# Side-chain recognition between a minibinder and a hydrogenase maturation protease

The target, a hydrogenase maturation protease from Litorivivens: MKTAIIGCGNANRSDDGVGSYVVNALHHALKDEANVECHDTGTNGMEVMFKARGCDRLIVIDACTPTGRPGALYRVPGEELACLPDPGLNLHGFRWQNALYAGQKIYREHFPRFVDVYLIEALQLQLGLSLSDPVRQTADHLIQQLLTELAAKEGIHA

The starting binder, 66 residues long: QDFDFDDEDSEPGFVYKFLLFFLEERRKRGYLEQFKKSMEEYIKNMPEEKRELYEEAFEEALKRLQ

The site combines a largely hydrophobic helical surface (target M46, M49, F50, A102, I106 and Y107) with loops around target N44 and from L84 to F94. Binder helix 1 lays F14, F18, F21 and F22 across the helical surface, helix 2 meets the loops, and helix 3 contributes Y54.

All structures here are generated by a model, and all effects on binding are computed from them, not measured. Each variant is compared with the working design, initially the starting binder.

## 1. F21I and F22W

After F21I and F22W, the binder is predicted to hold the target about as tightly as the working design, which is retained. I21 keeps target I106 but gives up Y101, A102 and K105. The larger W22 stays on target F94 and trades A102 for L91. Either both positions tolerate these hydrophobic replacements or the effects cancel.

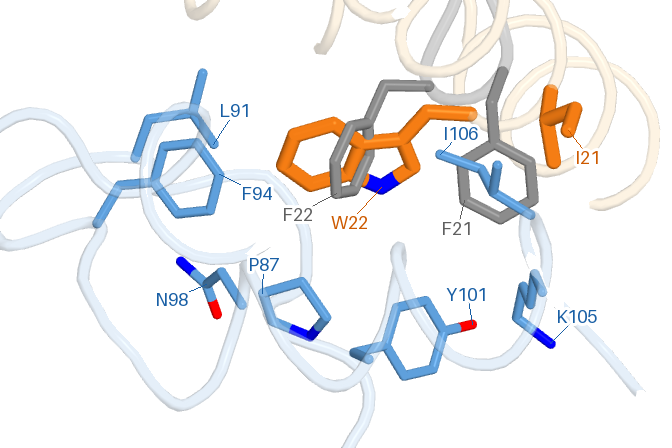
F21I and F22W, with old side chains gray and new ones orange, beside target L91, F94, Y101 and I106 in blue. Dashes in these pictures mark polar contacts in a single prediction; the discussion ignores those that don't recur across predictions.

## 2. F14Q and F35L

The F14Q, F35L variant is computed to bind much like the working design and is not adopted. Q14 loses target M49 but keeps F50 and hydrogen-bonds to Y107, which may compensate for the missing ring. On helix 2, L35 retains target L91 and releases L89.

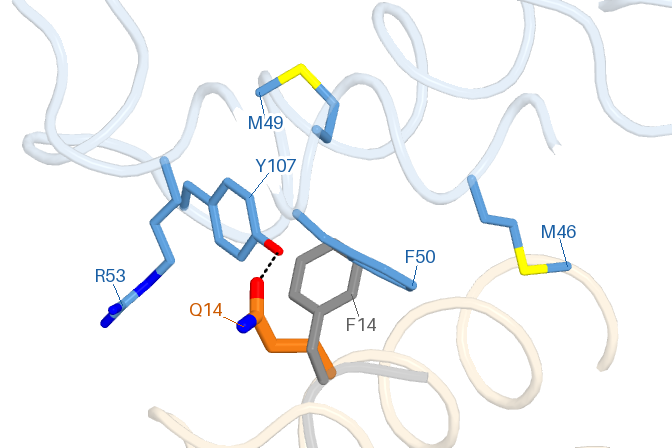
F14Q beside target M49, F50 and Y107.

## 3. E11N and R26L

The predicted verdict on E11N with R26L is reduced binding. Asparagine removes a negative charge near target E47, but leucine cannot reproduce the salt bridge from R26 to target D86 or its hydrogen bond to the G88 backbone. That loss is only a plausible cause, since the variant cannot be placed reliably on the target.

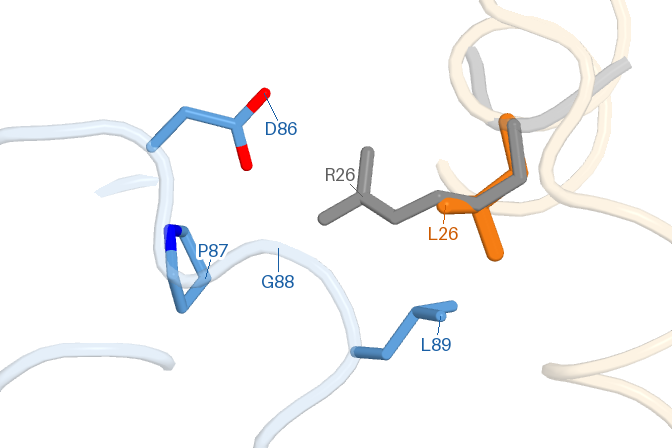
R26L, laid onto the earlier design's pose, near target D86, P87 and G88.

## 4. S10A and F35V

S10A and F35V render the binder far less potent in predicted binding. S10 only grazes target F50, whereas F35 rests against target L89 and L91. Valine is small and a poor helix former, making it the likelier cause, but there is no dependable model of this complex to check.

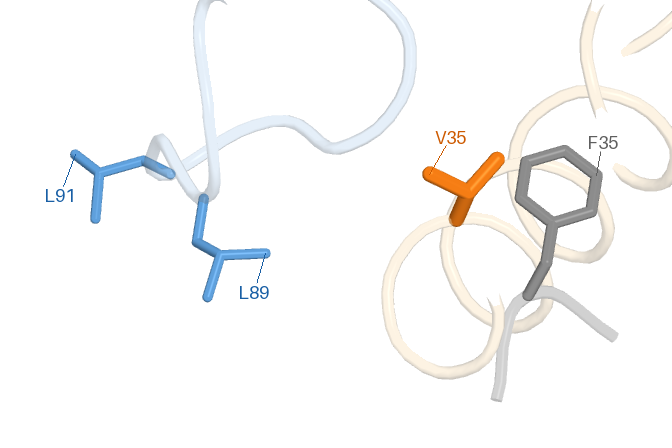
F35V beside target L89 and L91.

## 5. F22Y and Y42F

After F22Y and Y42F, the binder is expected to grip the target more tightly, and both substitutions enter the working design. Y22 keeps the ring contacts with target F94 and A102, adds Y101, and hydrogen-bonds to the N98 backbone. F42 gives up hydrogen bonds to the backbone of target T43 and G45, and lies against N44 and M46 as well as F94. One hydroxyl is added and another removed, and their contributions cannot be separated.

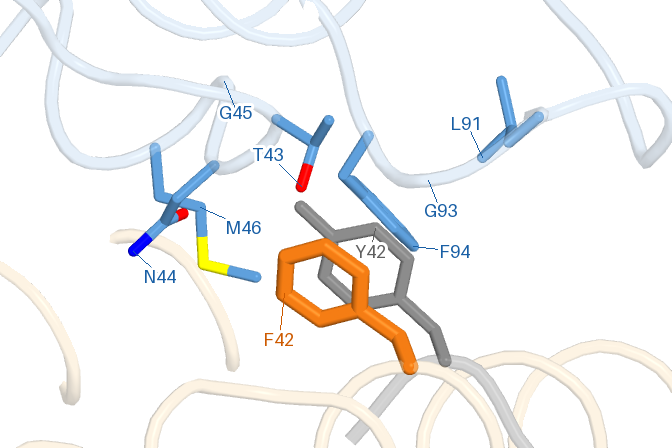
Y42F among target T43, N44, G45, M46 and F94.

## 6. F18R and Y54A

The F18R, Y54A variant is predicted to be a far weaker binder than the working design. F18 occupies a hydrophobic patch including target M46, A102 and I106, while Y54 hydrogen-bonds to target N44 and leans on M46. The new binding geometry is uncertain, but burying a charge and deleting a ring could both be costly.

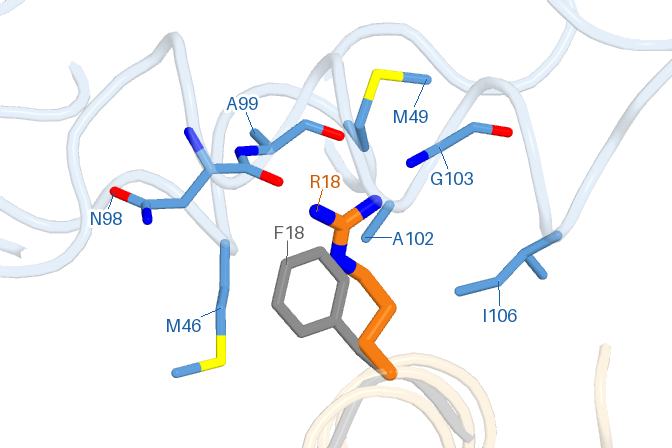
F18R, superposed on the earlier design's pose, among target M46, A102 and I106.

## 7. R26Y and S38R

The computed verdict on R26Y with S38R is greatly improved binding, and the pair is carried forward. In place of the salt bridge to target D86, Y26 sets its ring against L84 and P87 and hydrogen-bonds to the P85 backbone. R38 reaches target L91, where serine merely brushed L89. Binder R29 also loses its bridge to target D86, and binder F18 shifts toward target G103 and Y107. The loop seems better served by close packing and backbone recognition than by charge pairing, although neither substitution is tested alone.

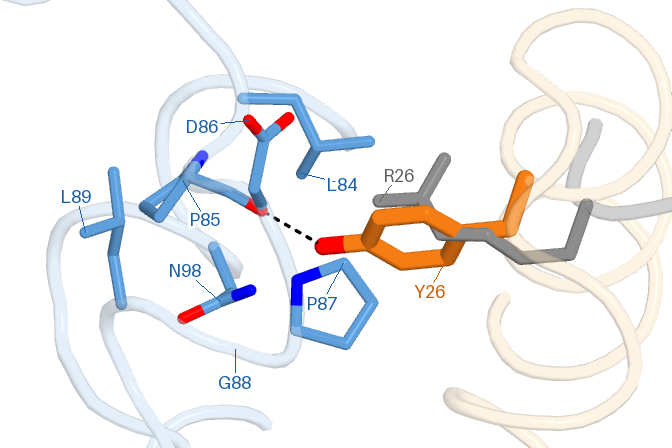
R26Y beside target L84, P85, D86 and P87.

## 8. F18W and M39L

F18W and M39L leave the binder with far lower predicted affinity. L39 touches target F94 as methionine does. W18 keeps the partners of phenylalanine and adds target M46 and A99, but binder Y22 loses a hydrogen bond it now makes to the target A99 backbone. The larger ring may crowd its neighbor, so extra contacts need not mean a better fit.

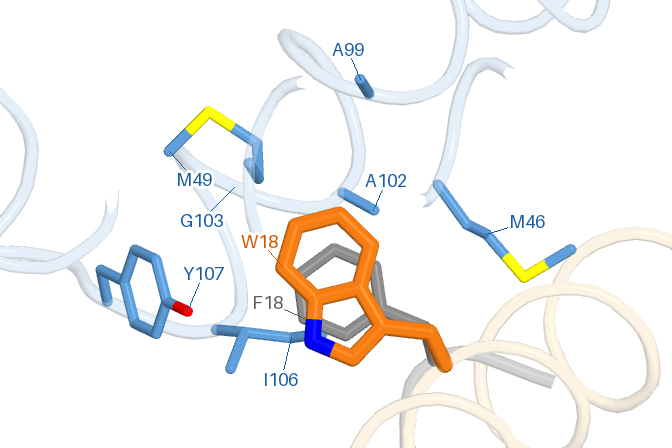
F18W among target M46, M49, A99, A102 and I106.

## 9. E8P and Q34T

With E8P and Q34T, the modelled hold on the target is tighter, and this variant becomes the working design. Loop position 8 has no lasting target contact before or after. T34 meets target P87 as glutamine does, and binder F35 now joins it there. Proline may stiffen the binder's loop, but the contacts explain little of the gain.

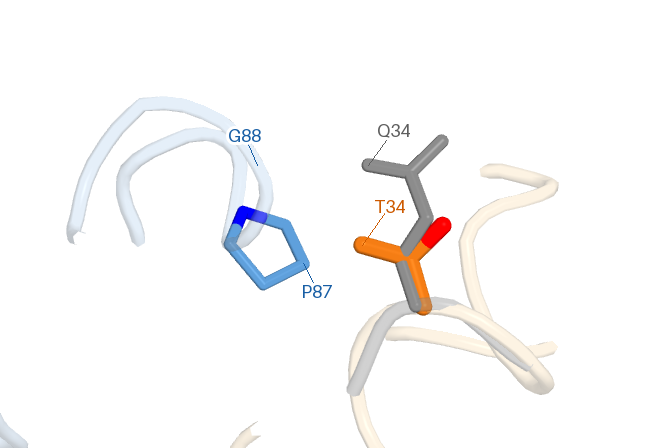
Q34T beside target P87 and G88.

## 10. F14H and F18P

The F14H, F18P variant is a far weaker binder by prediction. Where F14 spans target M46, M49, F50 and Y107, histidine reaches only F50. P18 loses target A102, G103 and Y107 and, lacking a backbone NH, probably disturbs helix 1 as well.

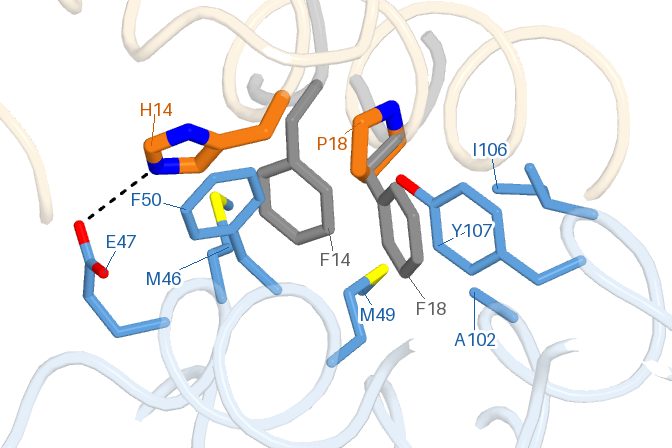
F14H and F18P facing target M49, F50, I106 and Y107.

## 11. E11D and E25D

For E11D with E25D, the predicted verdict is sharply reduced binding. Each side chain keeps its charge but shortens. D11 gains a salt bridge to target R53, and D25 a hydrogen bond to target Y101, yet binder positions 22, 25 and 26 all lose target L84. The new polar contacts apparently fail to repay the uncovering of that leucine.

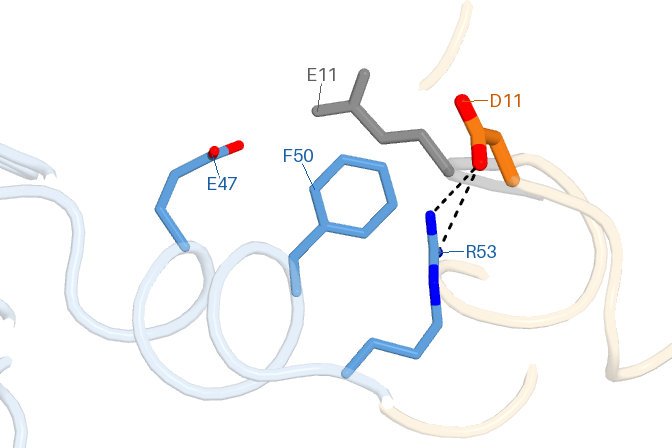
E11D near target E47, F50 and R53.

## 12. F14M and F18I

F14M and F18I are expected to render the binder less potent at binding the target. M14 keeps most of the old contacts but loses target M46. I18 moves from target G103, I106 and Y107 toward M46 and F94, and binder Y22 loses its bond to target A99. Hydrophobicity alone seems insufficient without the right shape.

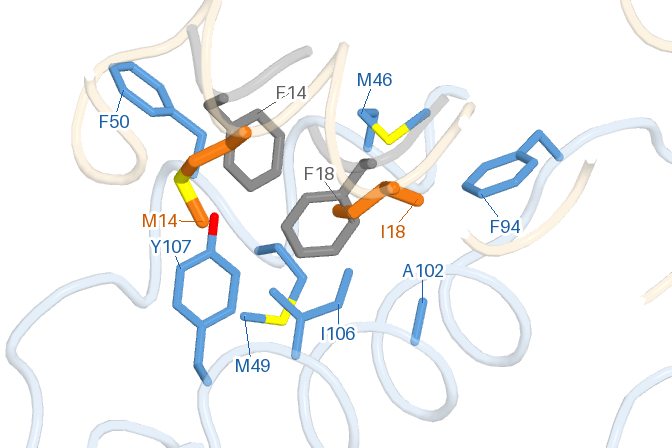
F14M and F18I among target M46, M49, F50, F94 and Y107.

## 13. E25A and Y31E

After E25A and Y31E, the binder is predicted to hold on far more loosely. A25 still touches target L84. Y31 hydrogen-bonds to target D86 and covers P87, whereas E31 makes no persistent contact. Loss of the ring, perhaps with repulsion from target D86, is the likelier explanation.

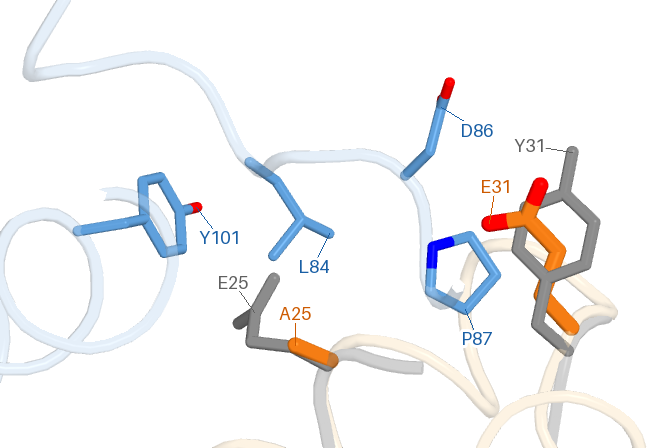
E25A and Y31E near target L84, D86 and P87.

## 14. E25S and Y54Q

The E25S, Y54Q variant is computed to be a much weaker binder. S25 scarcely reaches target L84. Q54 loses the hydrogen bond to target N44 and most of the contact with target M46, suggesting that a flexible amide substitutes poorly for a hydroxyl held on a rigid ring.

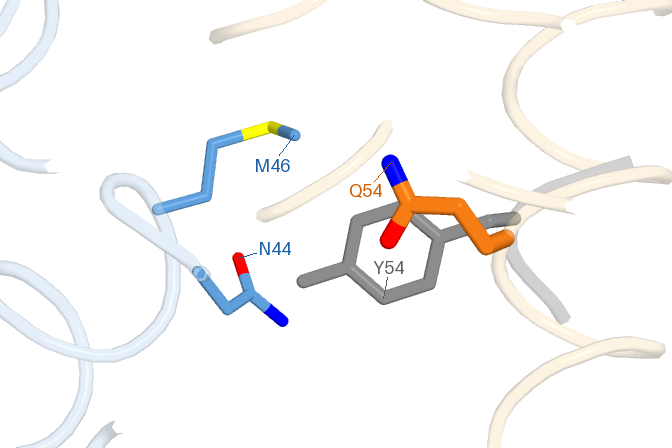
Y54Q beside target N44 and M46.

## 15. Y26R and M46Y

The modelled verdict on the binder substitutions Y26R and M46Y is greatly reduced binding. Binder Y46 hydrogen-bonds to target N44 and E47, where methionine made little contact. R26, however, keeps only target P87, losing L84 and the hydrogen bonds to P85 and N98. Together with variant 7, this points to a preference for tyrosine at position 26.

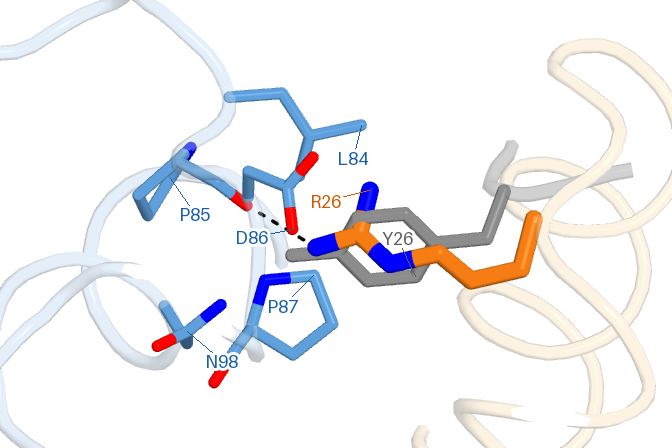
Y26R beside target L84, P85, P87 and N98.

## 16. F14T and K50W

F14T and K50W make the binder far less potent in computed binding. T14 retains only target F50, and W50 replaces a salt bridge to target E47 with simple packing. Since glutamine is tolerated at position 14 in variant 2, the missing ring may not be the whole cause: threonine also lacks the bond to target Y107, and the lost charge pair may matter.

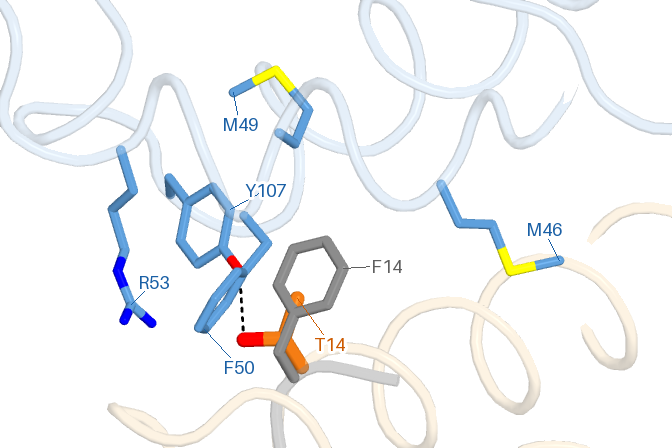
F14T beside target M46, M49, F50 and Y107.

## 17. F18I and T34R

After F18I and T34R, the predicted grip is far looser. I18 again leaves target G103 and Y107, and binder Y22 again loses its bond to target A99. R34 only skims the loop where threonine sits against target P87. Both helices thus appear to fit less well.

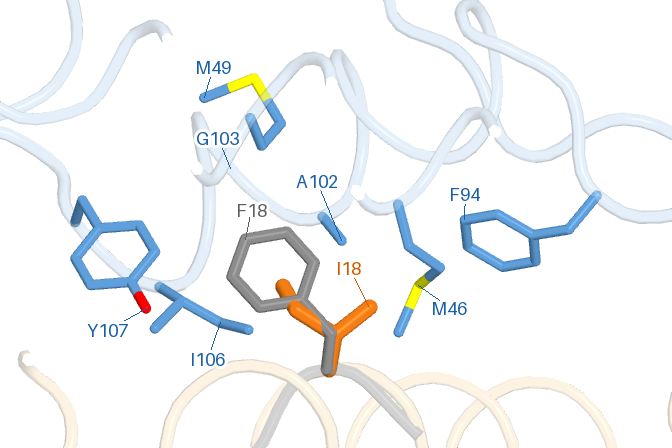
F18I among target M46, F94, G103 and Y107.

## 18. K17H and F18I

The K17H, F18I variant is expected to bind far more weakly than the working design. H17 largely withdraws from target I106, and I18 misses target G103 and Y107. Binder Y22 and Y26 lose hydrogen bonds to target A99 and N98, respectively. Every variant containing F18I fares worse, which implicates isoleucine without isolating it.

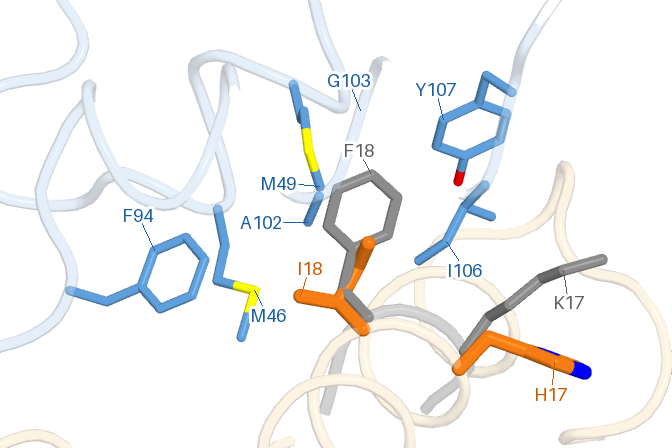
K17H and F18I near target A102, G103, I106 and Y107.

## The final design and what the target favors

The best design carries E8P, F22Y, R26Y, Q34T, S38R and Y42F. Its interface is modelled with confidence, and it is predicted to bind far better than the starting binder.

Its sequence: QDFDFDDPDSEPGFVYKFLLFYLEEYRKRGYLETFKKRMEEFIKNMPEEKRELYEEAFEEALKRLQ

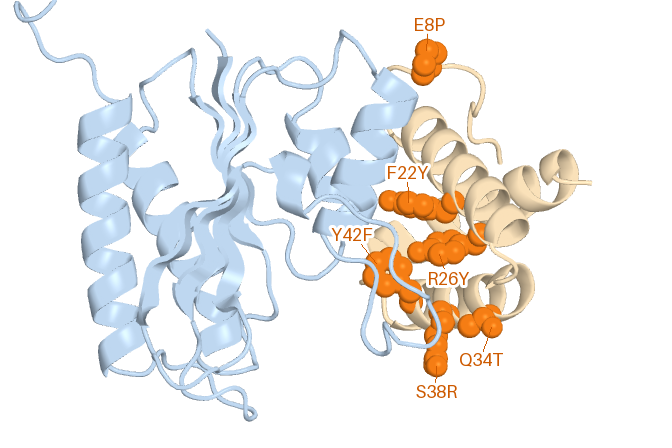
The whole final complex, with the target pale blue, the binder pale orange and the substituted side chains as orange spheres.

The predictions favor an aromatic face on binder helix 1. Phenylalanine suits position 18, against target M49, A102, G103, I106 and Y107, flanked by the more tolerant binder F14 and F21. Tyrosines at 22 and 26 cover target L84 while hydrogen-bonding to the target backbone.

On helix 2, the favored arrangement gathers Y31, T34, F35 and R38 around target P87, with hydrophobic M39 and F42 on target F94. On helix 3, K50 pairs with target E47, and Y54 bonds to target N44.

The predictions, all from paired substitutions, argue against charge, branching, proline or extra bulk at binder position 18, against removing the tyrosines at 26, 31 and 54, and against uncovering target L84 in exchange for salt bridges.